Target, a core-binding (CB) domain-containing protein from Aeromicrobium: MDHDEPGWPLIDDFFRAEAEGRSTATARRYDRVRSRLYDFLDTADMTLGLGSHCAVLLESERQFHQTGAFWTLFGVDELACCLPSFVHETWLPASNGEARTQISLVGRLLPRLGSSCGRPEAEAAVARARREVAERPAGETGSPRMPDRFRRQEGPRW

Starting design, a 63-residue minibinder: PPIKDMTPEQLDELEEAVLDRAHAASERLSRGIDPDRAREQLAIADFYLKEIRRTRAEQRRAA

The site spans the target's helical residues His53, Cys54, Val56, Leu57, Ser60, Glu61 and Phe64, together with the stretch from Trp71 to Glu78. An acidic loop near the target's N terminus lies alongside. Helix 1 of the binder covers the region around target His53 and Leu57, while helix 2 reaches target Phe64 and the backbone around Thr72. All structures and binding effects described here are computed, not measured. Each variant is made from, and compared with, the best design so far, called the reference.

## Variant 1: R21L+Q41E

When introduced into the starting design, R21L+Q41E is predicted to impair binding. Binder Arg21, in helix 1, lies against target Leu57 and Phe74 and forms a salt bridge with Glu78. Binder Gln41, in helix 2, hydrogen-bonds to the backbone of target Thr72. The variant cannot be placed reliably, but leucine cannot form the salt bridge and glutamate lacks the amide's hydrogen-bond donor, so either mutation could be responsible.

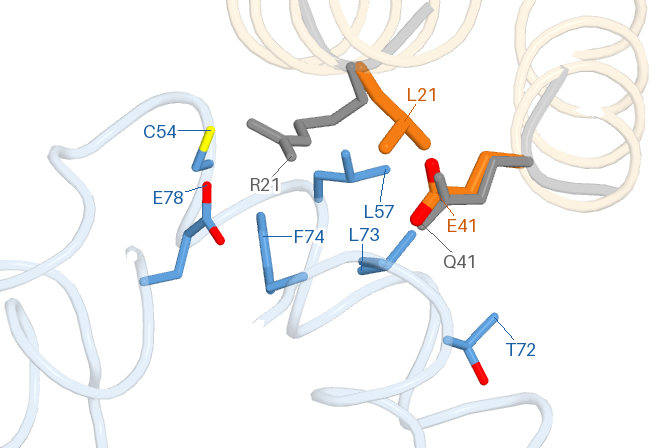
R21L+Q41E overlaid on the reference pose near target Leu57, Thr72, Phe74 and Glu78, with old side chains gray, new ones orange and target residues blue. These views use one predicted model apiece and draw its polar contacts as dashes; the text follows the consensus of the predictions, so the two can differ.

## Variant 2: I44M+F47I

I44M+F47I is modelled as unfavorable for binding. In binder helix 2, Ile44 rests on target Thr72 and Phe47 on target Phe64. Both replacements remain hydrophobic, which suggests that shape or aromatic character matters here. Their contacts are uncertain, however, and their effects cannot be separated.

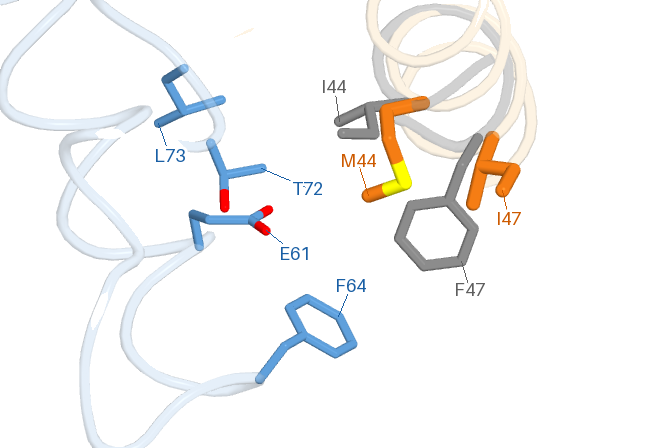
I44M+F47I overlaid on the reference pose, with target Phe64 and Thr72.

## Variant 3: A17M+Q41W

A17M+Q41W amounts to little predicted change in binding and is not retained. Ala17 of binder helix 1 sits against target His53, Cys54 and Leu57, and binder Gln41 bonds to the target backbone. Much larger side chains might be expected to disturb both positions, and with no dependable model of the complex, the apparent tolerance is unexplained.

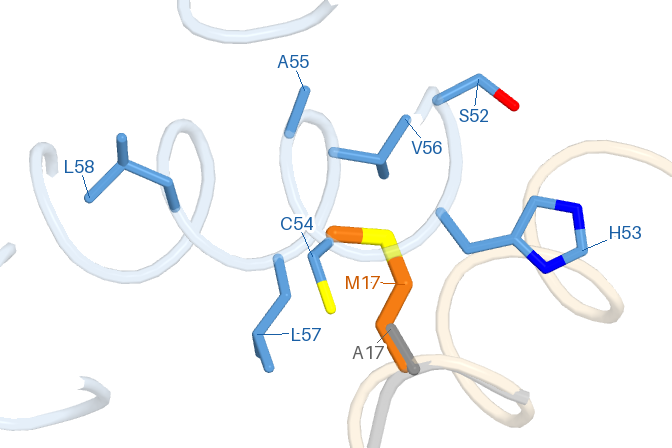
A17M overlaid on the reference pose, with target His53, Cys54 and Leu57.

## Variant 4: R37D

R37D is expected to disfavor complex formation. Arg37 of binder helix 2 hydrogen-bonds to the backbone of target Trp71 and Phe74. The new contacts are unresolved, but aspartate is much shorter and cannot donate hydrogen bonds to backbone carbonyls, a plausible reason for the loss.

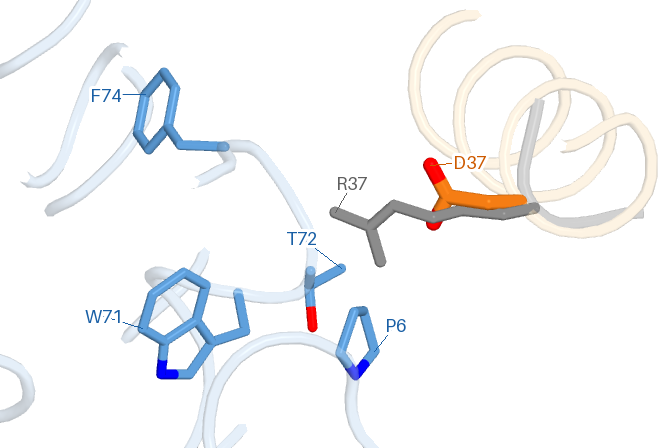
R37D overlaid on the reference pose, with target Pro6, Trp71 and Phe74.

## Variant 5: D20M+R37S

What D20M+R37S produces is weaker predicted binding. Asp20 of binder helix 1 only grazes target Cys54, whereas binder Arg37 provides the backbone bonds just described. No reliable arrangement emerges for the variant. Together with R37D, the result suggests a need for arginine's reach or charge, although D20M may contribute.

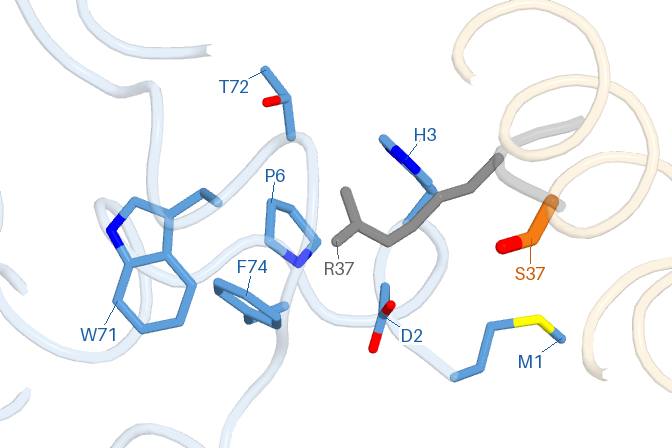
R37S with target Asp2, Pro6, Trp71 and Phe74.

## Variant 6: P1L

When introduced into this binder, P1L has essentially no computed effect on binding and is not kept. Pro1, in the binder's N-terminal loop, makes only marginal contact with target Gln63, so there may be little to lose. Where the leucine sits relative to the target is uncertain.

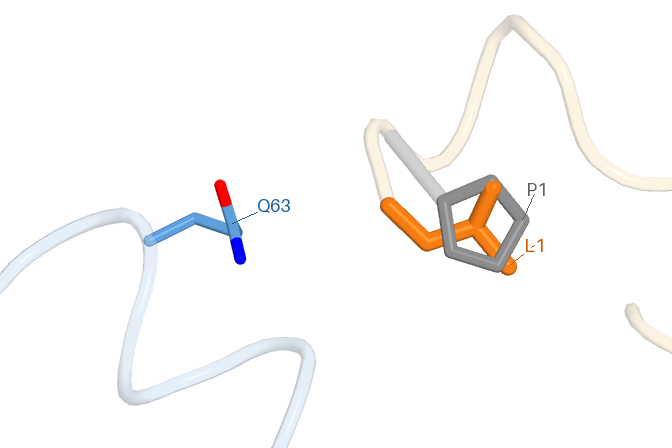
P1L with target Gln63.

## Variant 7: E13D+Y48R

E13D+Y48R is predicted to be unfavorable for binding, and the starting design remains the reference. Glu13 of binder helix 1 leans on target His53. Tyr48 of binder helix 2 contacts target Leu57, Ser60 and Phe64 and hydrogen-bonds to the side chain and backbone of Glu61. Losing this well-connected aromatic residue is the likelier cause, but Y48R is not tested alone and the variant's binding geometry is unclear.

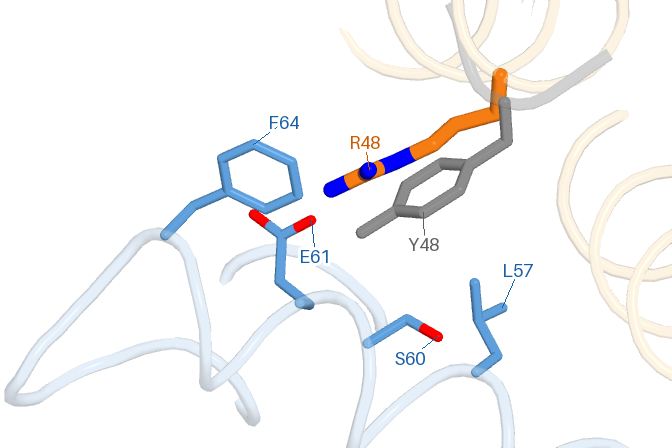
Y48R overlaid on the reference pose, with target Leu57, Ser60, Glu61 and Phe64.

## Variant 8: D34N+F47W

D34N+F47W represents a predicted gain for binding and becomes the reference. In the loop between the binder's helices, Asp34 has no persistent target contact, whereas Asn34 hydrogen-bonds to target Glu5. Binder Trp47 keeps its predecessor's contact with target Phe64, although binder Tyr48 loses its own contact with that ring. The gain may come from removing a negative charge near the acidic target loop, from the broader indole surface, or from both.

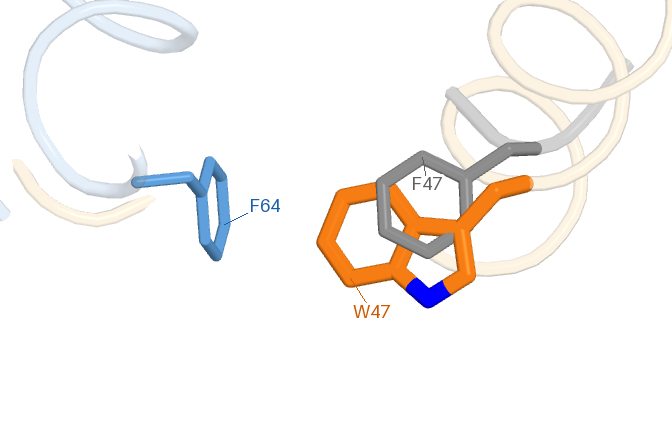
F47W with target Phe64.

## Variant 9: R28V

R28V likely disfavors complex formation, according to the prediction. In the reference, Arg28 of binder helix 1 lies against target Asp4 and forms a salt bridge with it. The variant has no well-defined placement, but a short, uncharged valine could not maintain that pairing, which probably accounts for the loss.

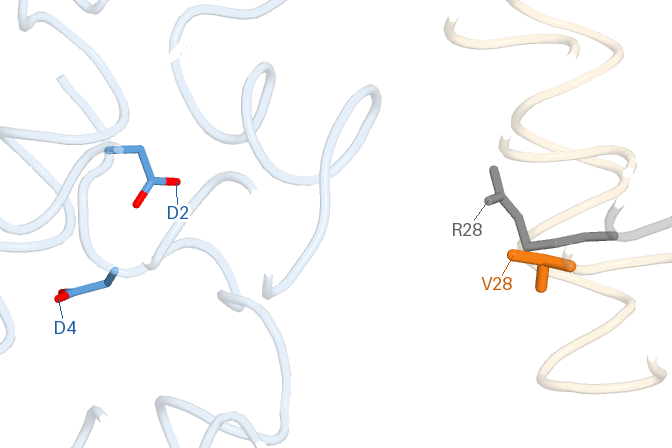
R28V with target Asp2 and Asp4.

## Variant 10: E13D

E13D yields essentially unaltered computed binding and is not retained. Binder Asp13 still touches target His53 and adds a hydrogen bond to it, while binder Glu16 stops packing against the same ring. These changes may offset each other. The result also points toward Y48R as the harmful mutation in variant 7, though the reference has since changed.

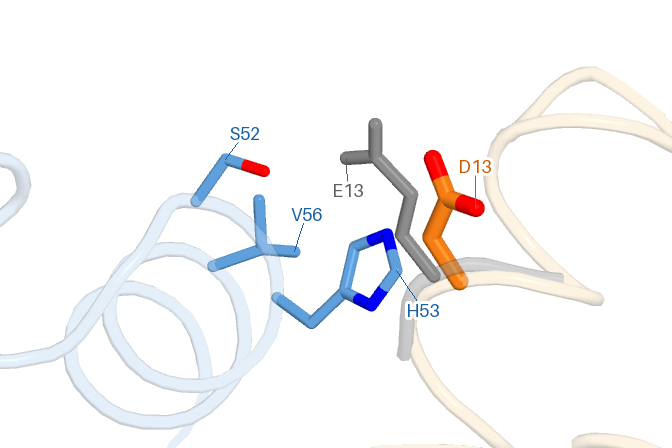
E13D with target Ser52, His53 and Val56.

## Variant 11: E13S

When introduced into the reference, E13S greatly improves predicted binding, and it is carried forward. Binder Ser13 hydrogen-bonds to target His53, where glutamate only rested against it. Because aspartate also forms such a bond without a clear benefit, the bond alone is an insufficient explanation. Serine's small size or lack of charge may be what suits this position.

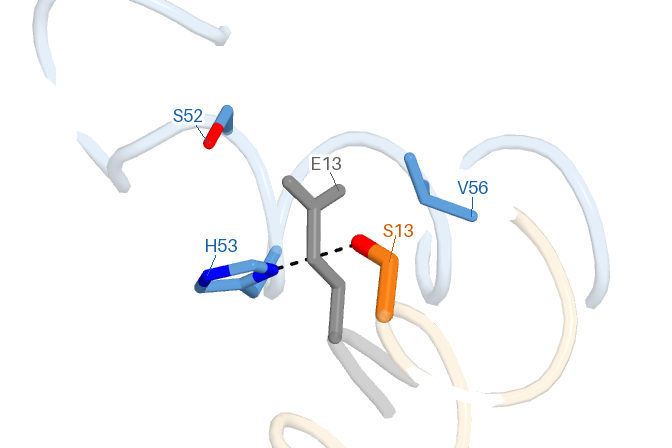
E13S with target Ser52, His53 and Val56.

## Variant 12: I3V+E16R

I3V+E16R is modelled as favorable for binding, and both mutations enter the reference. In the binder's N-terminal loop, Val3 brushes target Ser60 just as isoleucine did. In binder helix 1, Arg16 contacts and hydrogen-bonds to target His53, as glutamate did. The contacts therefore do not explain the gain. A more positive binder may complement the acidic target, but neither mutation is isolated.

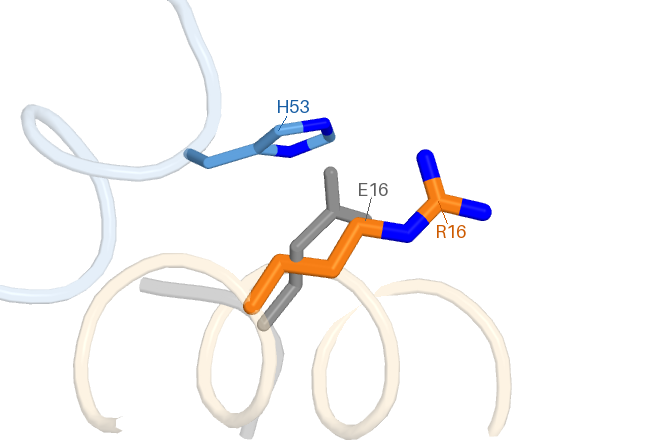
E16R with target His53.

## Variant 13: R21K

R21K amounts to a predicted loss for binding. Binder Lys21 stays against target Phe74 and gains a hydrogen bond to the backbone of target Leu73, but the salt bridge with target Glu78 disappears. Positive charge alone seems insufficient: arginine's longer side chain and planar guanidinium group may be needed to reach the carboxylate.

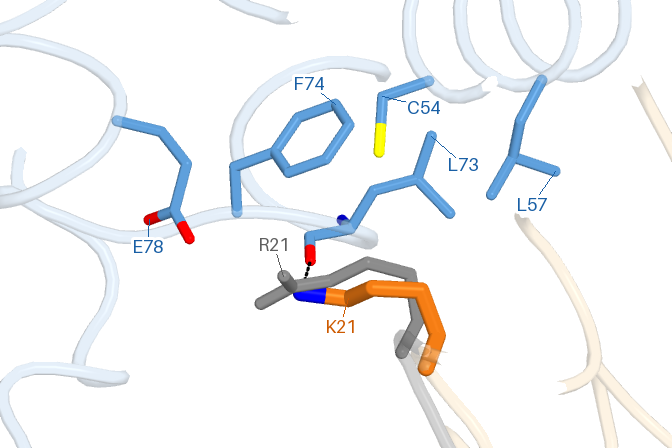
R21K with target Leu73, Phe74 and Glu78.

## Variant 14: Q41L

Q41L is expected to leave complex formation largely unaffected and is not kept. In the current reference, binder Gln41 hydrogen-bonds to the backbone of target Thr72 and Leu73. Leucine gives up those bonds and settles against target Leu73, so nonpolar contact appears to compensate for the polar interactions.

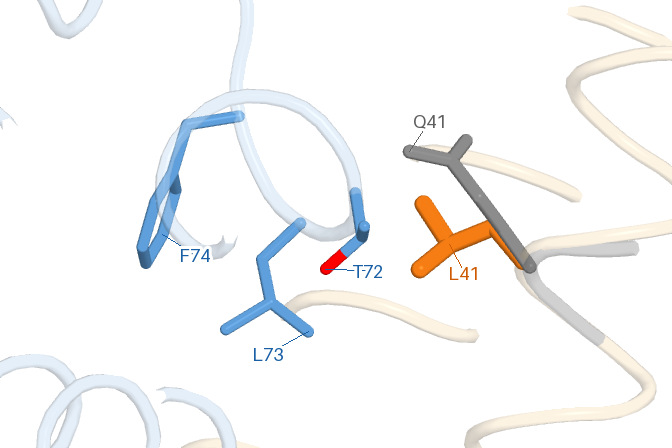
Q41L with target Thr72, Leu73 and Phe74.

## Variant 15: R21K+E40Q

What R21K+E40Q produces is weaker modelled binding. Binder Lys21 again trades the salt bridge with target Glu78 for a backbone bond to target Leu73. Position 40 of binder helix 2 has no lasting target contact as either glutamate or glutamine, so the lysine is probably enough to explain the result.

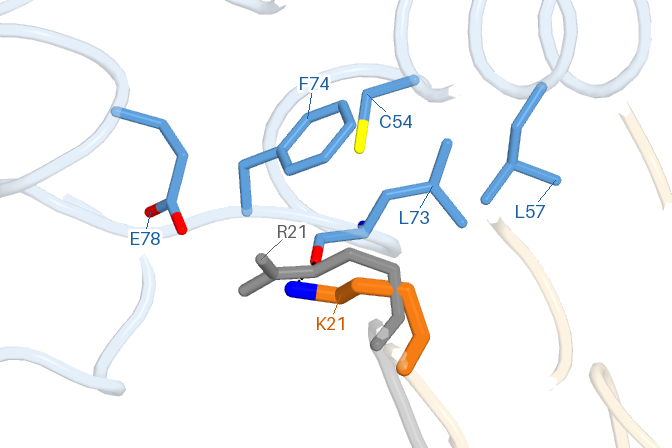
R21K, from R21K+E40Q, with target Leu73, Phe74 and Glu78.

## Variant 16: R21K+I33Y

When introduced together, R21K+I33Y severely impair predicted binding. Binder Lys21 shows the same exchange of contacts as before, while binder loop residue 33 only skims target Asp2 as either isoleucine or tyrosine. The loss exceeds that of R21K alone, suggesting an added cost of tyrosine in this combination, which the contacts do not explain.

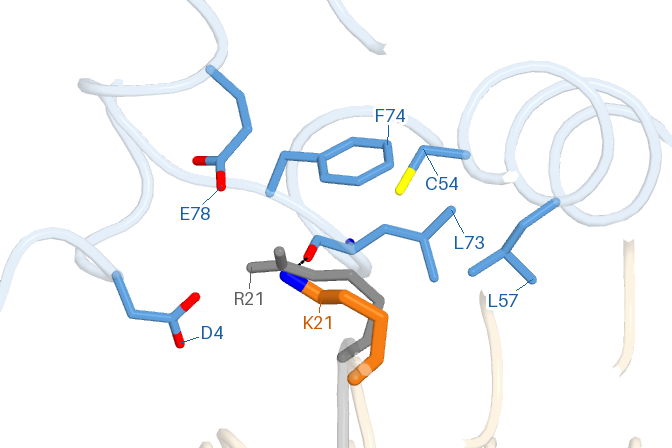
R21K, from R21K+I33Y, with target Asp4, Leu73, Phe74 and Glu78.

## Variant 17: P1N

P1N is computed to be favorable for binding and joins the reference. Binder Pro1 lightly touches target Ser60 and Gln63. Asn1 makes no stable contact itself, but the neighboring binder Pro2 now lies against target Ser60 and Phe64. The benefit thus appears indirect, through a repositioned terminus. Leucine brought no gain in the starting design, so simply removing the proline may not suffice.

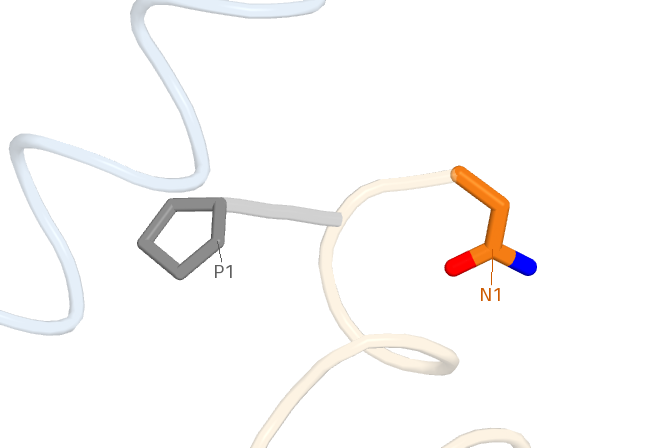
P1N with the previous binder overlaid on the new pose and no target residue near enough to be drawn.

## Variant 18: I33E

I33E is, by prediction, inconsequential for binding and is not retained. Neither isoleucine nor glutamate at this binder loop position engages the target consistently, which may be why such a marked change in chemistry is tolerated.

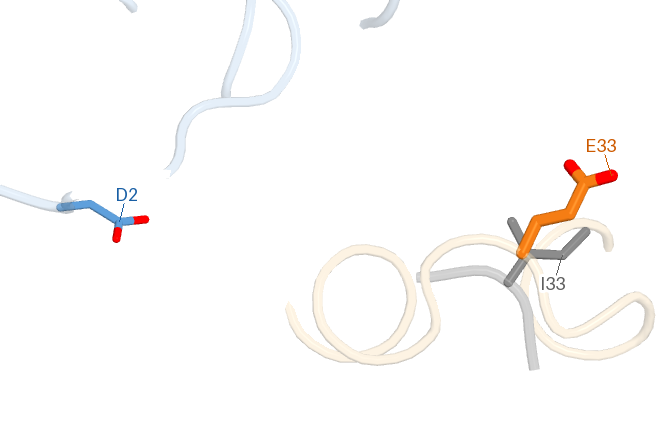
I33E with target Asp2.

## Variant 19: R21K+R28K

R21K+R28K is predicted to disfavor complex formation and is not adopted. Binder Lys28 preserves the packing and salt bridge with target Asp4. Binder Lys21 leaves target Phe74 and Glu78, instead contacting Leu73 and bonding to its backbone, and binder Val18 loses contact with target Leu57. New contacts from binder Asn34 and Arg37 to target Glu5 apparently do not compensate. The outcome resembles that of R21K alone, leaving the effect of R28K undetermined.

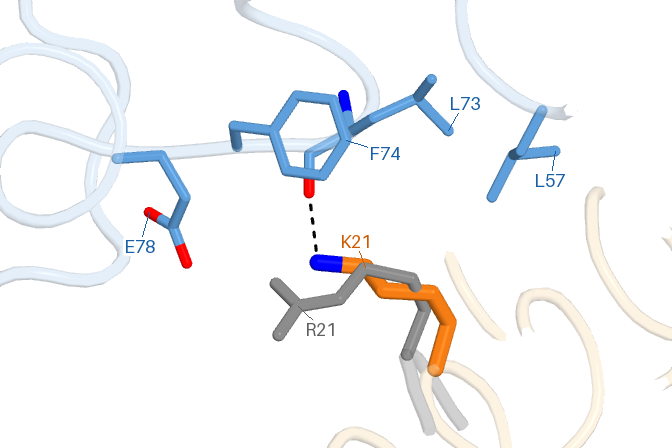
R21K, from R21K+R28K, with target Leu57, Leu73, Phe74 and Glu78.

## Final design and target preferences

The best design is variant 17, which carries P1N+I3V+E13S+E16R+D34N+F47W. It is predicted to bind far better than the starting design, and its interface is modelled with confidence.

Final sequence: NPVKDMTPEQLDSLERAVLDRAHAASERLSRGINPDRAREQLAIADWYLKEIRRTRAEQRRAA

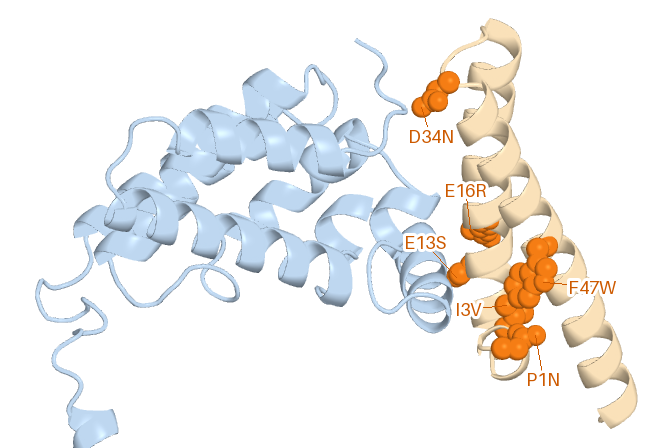
The final complex, with the target pale blue, the binder pale orange and side chains that differ from the start as orange spheres.

The predictions favor a nonpolar center bordered by specific polar contacts. Binder Leu14, Ala17 and Val18 cover target Leu57 and its neighbors, and binder Tyr48 adds an aromatic ring there while hydrogen-bonding to target Ser60 and Glu61. Target Phe64 is met by binder Pro2 and an aromatic residue at binder position 47. Beside target His53, a small, neutral serine at binder position 13 gives the clearest single gain. Binder Asn1 also helps on its own, whereas Val3, Arg16, Asn34 and Trp47 are supported only as members of pairs.

Toward the target's acidic residues, the predictions favor arginines: binder Arg21 for target Glu78, binder Arg28 for target Asp4, and binder Arg37 for target Asp4 and the backbone of Trp71 and Phe74. Binder position 41 accepts either glutamine or leucine. The changes to avoid in the binder are replacing Arg21, even with lysine, and putting short side chains without positive charge at positions 28 or 37. On the weaker evidence of paired mutations, the predictions also disfavor tyrosine at position 33 and the loss of an aromatic ring at position 47 or 48.